A helical minibinder for a putative Se/S carrier protein-like domain

The binder covers a surface of helices, strands and loops on a putative Se/S carrier protein-like domain-containing protein from Clostridia. Leucines and a proline lie there alongside polar and charged side chains, and the 88-residue binder meets them with two helices.

Target sequence: MQEFTLFTFPSTHQALKAERVLQAAGLEGRLLPMPREISSLCGLVLEVDREEEGKALEVLKGVVKLEKKVRIRKEQGLLKDIEEVIELEGQGAG

Starting binder: SNLMSKLRELLDGYINYNKAVIRAHLSMLKDQIEDILYKDEEEGMSEDEAVREIRRAVKESERNAKKLLRQVAKDFIRMVREEIERDQ

Backbone model:
Amino acid sequence: MQEFTLFTFPSTHQALKAERVLQAAGLEGRLLPMPREISSLCGLVLEVDREEEGKALEVLKGVVKLEKKVRIRKEQGLLKDIEEVIELEGQGAG
Amino acid sequence: SNLMSKLRELLDGYINYNKAVIRAHLSMLKDQIEDILYKDEEEGMSEDEAVREIRRAVKESERNAKKLLRQVAKDFIRMVREEIERDQ
């Protein structure tokens, strides 16, 4: 059982930018399709290891528009549990 | 011209969004196929069963990617139309 954090974005543009920013900072992460368990809307999420969540958020915050942080568990590479869903930016950030 | 420069920027963005969508869906598909192959080795799944499960995963990945690519394409076309109208 492995633990990950997914970051969600208001657009594909922000997701792609986030991947590039993370890579430039030397952090590992990958874009994946939005899991249907999280949202029925189409989109991309950025997956990072749970232990890298803090570093990833520090690098991304203020550089890309983030919607949510979703803490999950996977078994054999597949989503098993959604542990937490945390809103990252309020409407006033805008 | 200024219009052509803006349209080139939109096109570059559209190309990059398509690449990102395809890459993301292939990453998930890789995980799914690896899980199928692991279960085949561990649980003794027949060759026909493994192939059928892989086929289903591939088709589902294609369908999901197509939905997102359609949304990206609609946004691109709308932005192109708006840019042309703005030039008038």

Every structure and outcome here reflects how a prediction model sees the interface, and none is a laboratory measurement. Each trial alters the baseline, the best binder so far, and swaps carry forward only where stated.

Trial 1 puts aspartate in place of Asn64 on the binder's second helix and is predicted to be neutral. Asparagine has no steady partner, while aspartate forms a salt bridge with target Arg36. An exposed charge pair may only just repay the cost of displacing water.

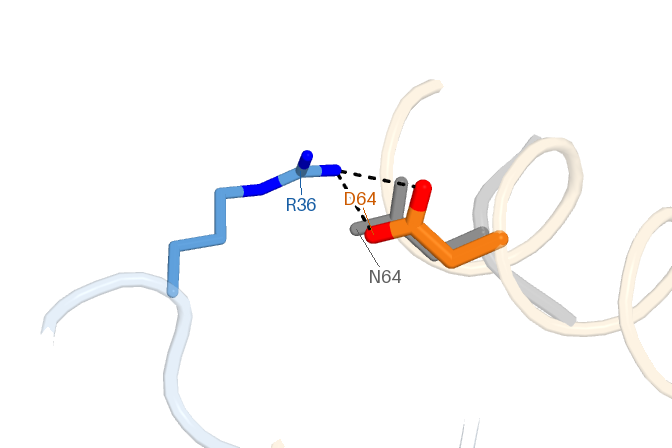
Aspartate (orange) in place of Asn64 (gray), with target Arg36 (blue). The close-ups each come from a single predicted structure, whose polar contacts are dashed; the description keeps to bonds found in a majority of the models.

Trial 2, valine in place of Ala24 on the first helix, is strongly disfavored by the calculation. Alanine rests against target Leu31 and Leu32, and with valine the binder cannot be placed reliably. The branched side chain probably needs more room than this spot offers.

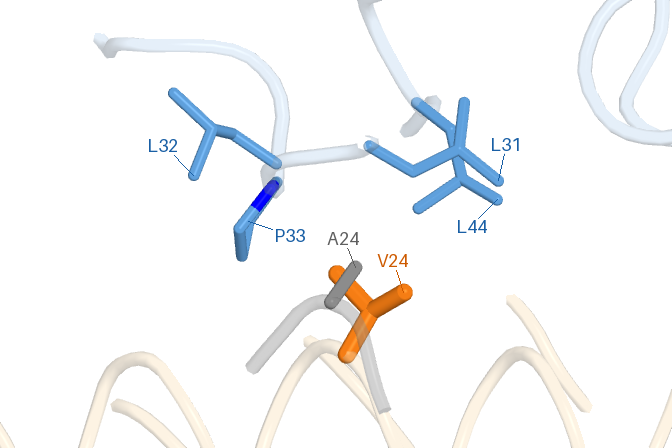
Valine in place of Ala24, with target Leu31, Leu32, Pro33 and Leu44.

With glutamine in place of His25 on the first helix, trial 3 is predicted to bind more weakly. Histidine lies against target Pro33, whereas the variant has no dependable docked arrangement. A flat ring may suit proline better than a flexible amide does.

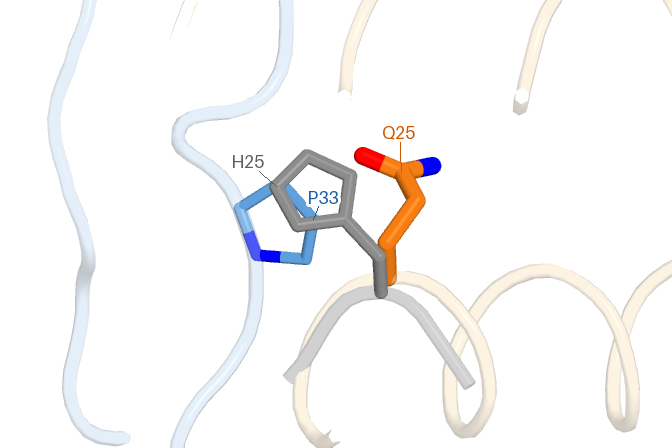
Glutamine in place of His25, with target Pro33.

Trial 4 sets glutamate in place of Lys39 on the first helix, and predicted binding hardly changes. Neither residue keeps contact with the target, which likely explains why reversing the charge is tolerated.

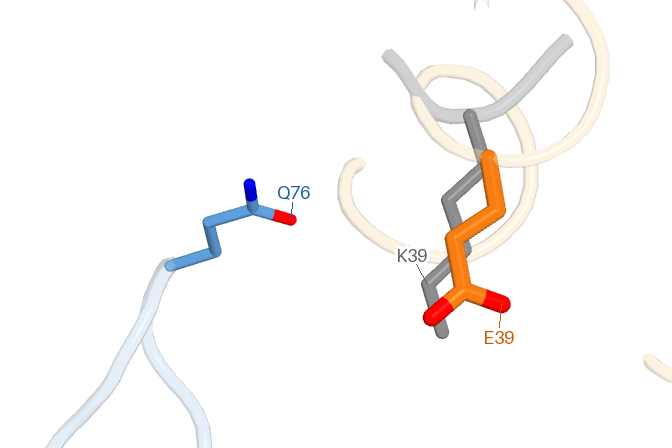
Glutamate in place of Lys39, with target Gln76.

Glutamine in place of Leu68 on the second helix is predicted to be neutral in trial 5. Leucine nestles against target Cys42, Gly43 and Leu44, while glutamine only grazes these and Thr12. A new salt bridge between binder Glu60 and target Arg36 may offset the looser packing.

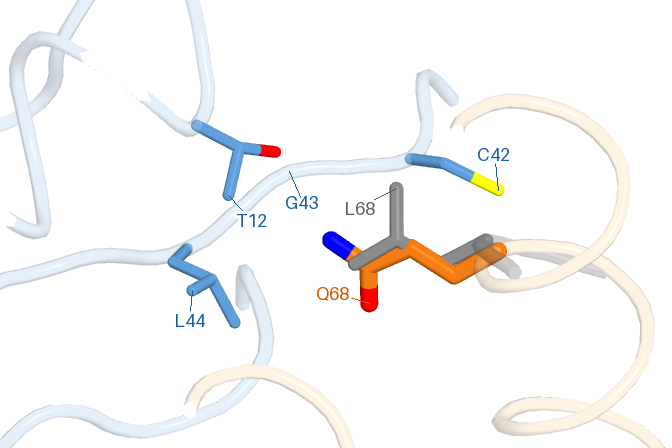
Glutamine in place of Leu68, with target Thr12, Cys42, Gly43 and Leu44.

Trial 6 combines isoleucine in place of Ala20 with glycine in place of Lys67, one on each helix, and is a poorer predicted binder. Alanine brushes target Leu16, Leu31 and Leu44, whereas isoleucine presses on Leu16. Position 67 skims target Cys42 either way. Crowding by isoleucine or helix loosening by glycine could be responsible.

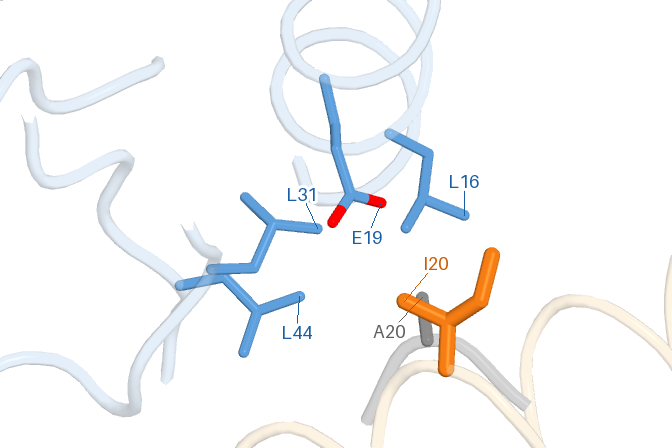
Isoleucine in place of Ala20, with target Leu16, Glu19, Leu31 and Leu44.

Trial 7, glutamate in place of Asn16 on the first helix, is predicted to bind more tightly and becomes the baseline. Asparagine scarcely reaches target Leu16, while glutamate forms a salt bridge with target Arg20, a plausible source of the gain. Binder Glu60 also pairs with target Arg36, and binder Val72 settles against target Thr12.

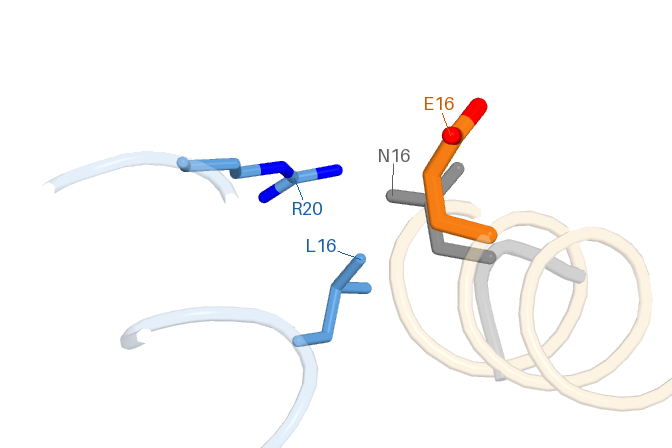
Glutamate in place of Asn16, with target Leu16 and Arg20.

In trial 8, leucine in place of neighboring Tyr17 is favored by the calculation and carried forward. Leucine keeps the packing against target Thr12, His13 and Leu16 but gives up the hydrogen bond to His13. Binder Leu68 now also meets target Thr12, suggesting that the smaller side chain lets the helices seat more snugly.

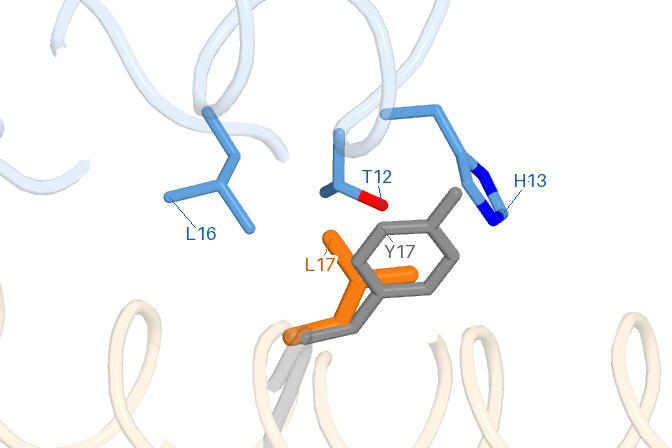
Leucine in place of Tyr17, with target Thr12, His13 and Leu16.

Trial 9 puts methionine in place of His25 and is predicted to bind worse. Both residues contact target Pro33, but binder Ala20 loses its packing with target Leu16, as does binder Gln32 with target Leu78. Together with the glutamine result, this suggests that histidine's shape matters.

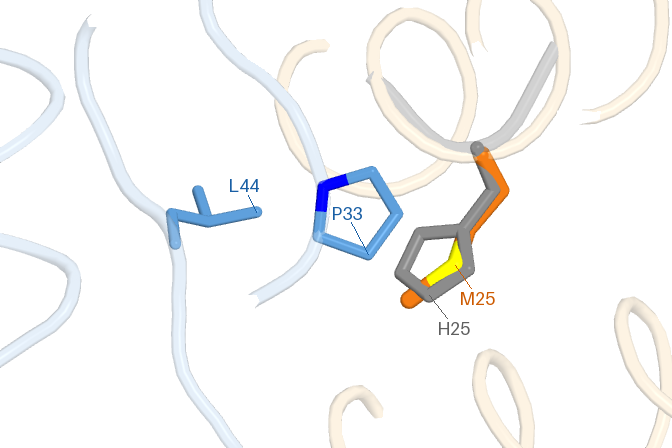
Methionine in place of His25, with target Pro33 and Leu44.

Glutamine in place of Asp31 on the first helix is predicted to be deleterious in trial 10. The salt bridge to target Arg30 gives way to a hydrogen bond with the backbone of target Gln76 and contact with Gly77, while binder Gln32 leaves target Leu78. The longer side chain may steer this stretch into a less suitable fit.

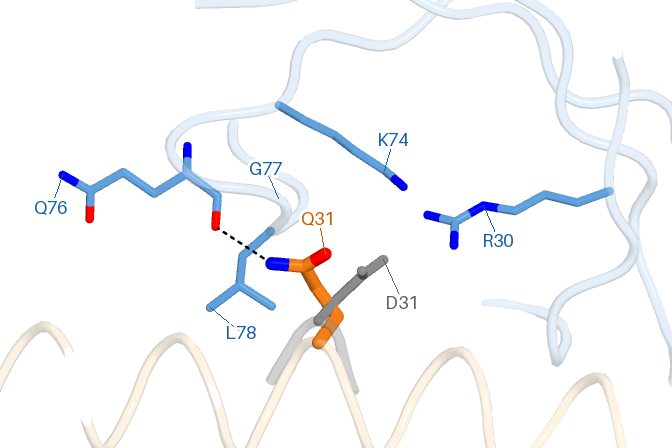
Glutamine in place of Asp31, with target Arg30, Gln76, Gly77 and Leu78.

Trial 11 repeats aspartate in place of Asn64 on the present baseline, again with little change in predicted binding. A glancing contact with target Arg36 becomes a salt bridge, and binder Gln32 loses target Leu78. This charge pair brings no evident advantage in either background.

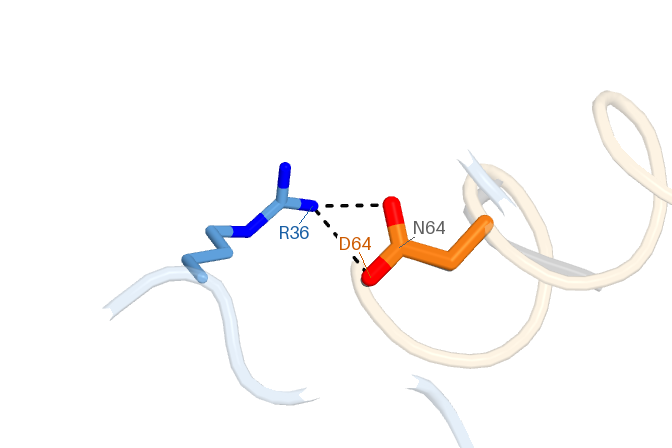
Aspartate in place of Asn64, with target Arg36.

Trial 12, asparagine in place of Asp31 with alanine in place of Asp35, is predicted to be neutral. Asparagine loses the salt bridge and only brushes target Arg30, Lys74, Gly77 and Leu78. One turn along, alanine retains target Leu78 but drops Gln76. Unless alanine compensates, the bridge is dispensable, so its loss alone may not explain trial 10.

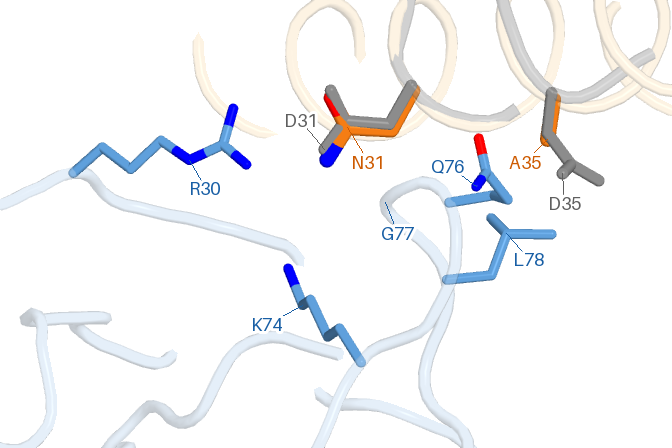
Asparagine in place of Asp31 and alanine in place of Asp35, with target Arg30, Gln76 and Leu78.

With valine in place of Lys67, trial 13 is predicted to bind about as well as the baseline. Both side chains lean on target Cys42, although binder Gln32 parts from target Leu78. Valine's hydrocarbon can apparently stand in for lysine's stem.

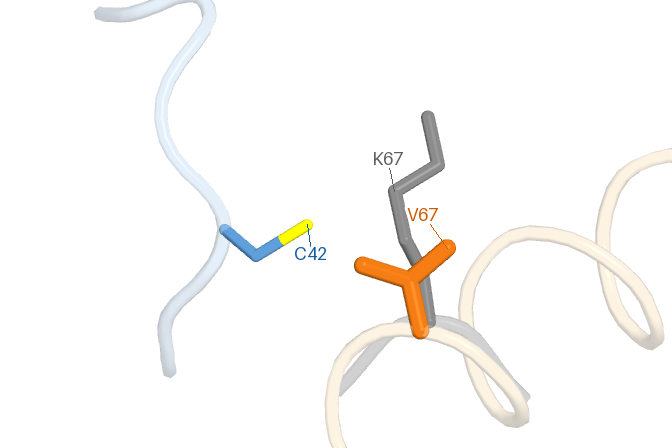
Valine in place of Lys67, with target Cys42.

Trial 14 pairs leucine in place of Ala20 with methionine in place of Ala24 and is a far poorer predicted binder. Position 20 moves from target Leu16 to Leu31, and position 24 adds target Pro33 and Leu44 to Leu31 and Leu32. The binder shifts, bringing its Gln71 to target Cys42 and its Asp75 to target Ser11 and Thr12. Binder Arg23 and Asp31 lose their salt bridges to target Glu19 and Arg30, and binder His25 leaves target Pro33. The combined bulk seems to lever the first helix out of position.

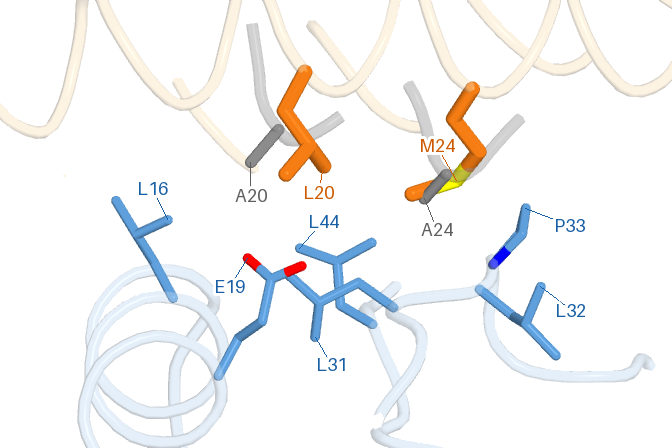
Leucine in place of Ala20 and methionine in place of Ala24, with target Leu16, Leu31, Leu32, Pro33 and Leu44.

Trial 15, leucine in place of Met28 with arginine in place of Tyr38, both on the first helix, is predicted to bind better and becomes the baseline. Leucine takes over methionine's contact with target Pro33. Arginine lies against target Gln76, as tyrosine does, and adds a hydrogen bond, while binder Gln32 loses target Leu78. This trial alone cannot divide the credit.

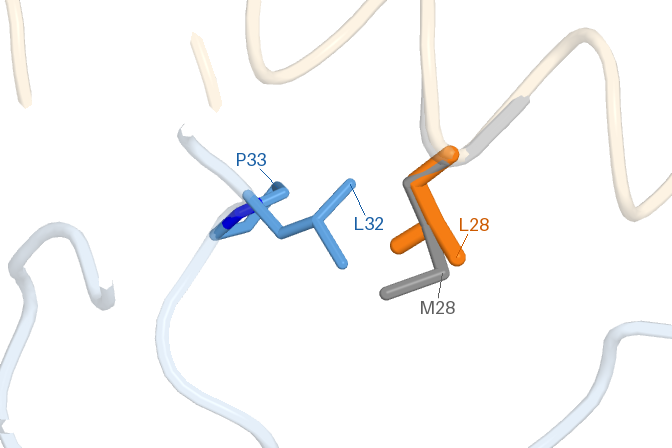
Leucine in place of Met28, with target Leu32 and Pro33.

In trial 16, tyrosine in place of Arg38 is predicted to be neutral, so arginine stays. Packing with target Gln76 persists without the hydrogen bond, and binder Lys67 no longer sits near the like-charged target Arg36. This points to Leu28 as the main source of the preceding gain, perhaps because it fits the proline with less flexibility to lose than methionine.

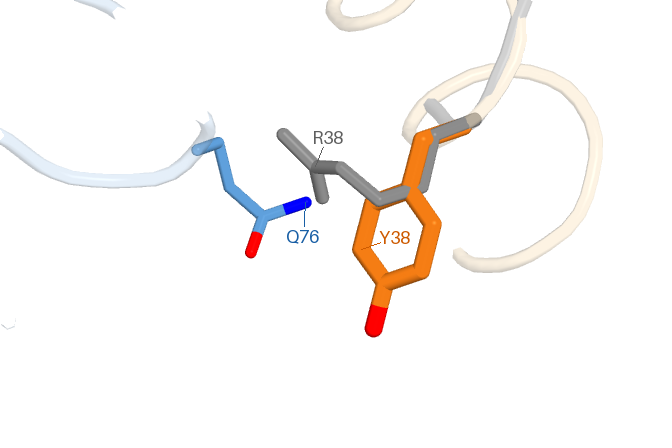
Tyrosine in place of Arg38, with target Gln76.

Trial 17 sets histidine in place of Asp87, at the end of the second helix, and predicted binding stays level. Neither residue engages the target. Binder Lys67 again separates from target Arg36, with no apparent benefit.

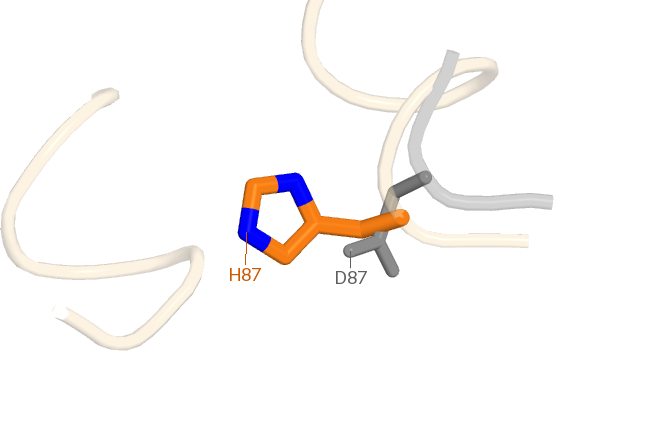
Histidine in place of Asp87, with no target residue near enough to draw.

Aspartate in place of Glu16 gives a comparable predicted binder in trial 18, so glutamate remains. Aspartate keeps the salt bridge to target Arg20 and also rests against it. Binder Leu17 loses target His13, and binder Lys67 moves clear of target Arg36. Charge appears to matter more than length at position 16.

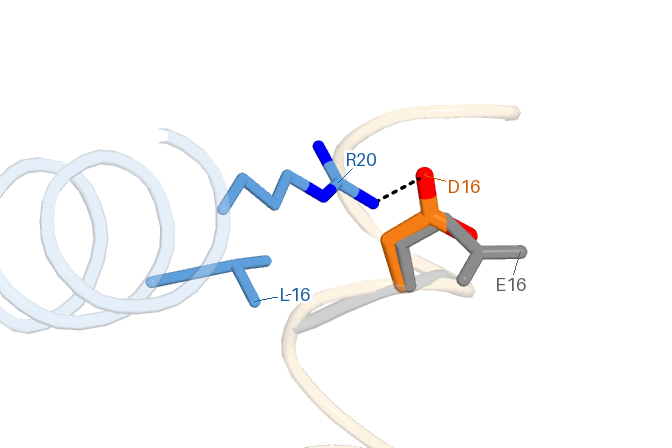
Aspartate in place of Glu16, with target Leu16 and Arg20.

The best design overall comes from trial 15 and is predicted to bind far better than the start. It has glutamate in place of Asn16, leucine in place of both Tyr17 and Met28, and arginine in place of Tyr38.

Final binder: SNLMSKLRELLDGYIELNKAVIRAHLSLLKDQIEDILRKDEEEGMSEDEAVREIRRAVKESERNAKKLLRQVAKDFIRMVREEIERDQ

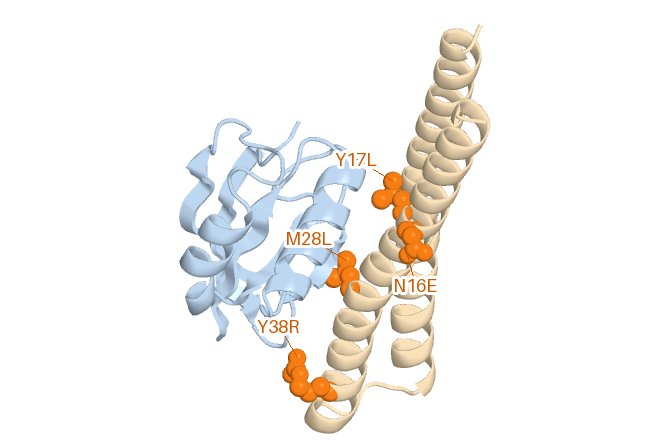
The final complex, with the target pale blue, the binder pale orange and side chains that differ from the start as orange spheres.

Against this target, the predictions favor a close-fitting first helix. That means leucine at binder position 17 against target Thr12, His13 and Leu16, alanines at 20 and 24 facing the target's leucines, and histidine at 25 with leucine at 28 against target Pro33. They also favor an acidic residue at 16, of either length, to meet target Arg20. Binder Arg23 pairs with target Glu19 but is never varied. Position 31 suits aspartate opposite target Arg30, with asparagine tolerated alongside alanine at 35. The second helix covers target Thr12, Arg36 and Cys42 through Leu44 and appears more forgiving, accepting the single swaps tried at 64, 67 and 68.

The calculations argue against extra bulk at binder position 24 and probably 20, glutamine or methionine at 25, and glutamine at 31. Added salt bridges or hydrogen bonds at 64 and 38 offer little predicted gain.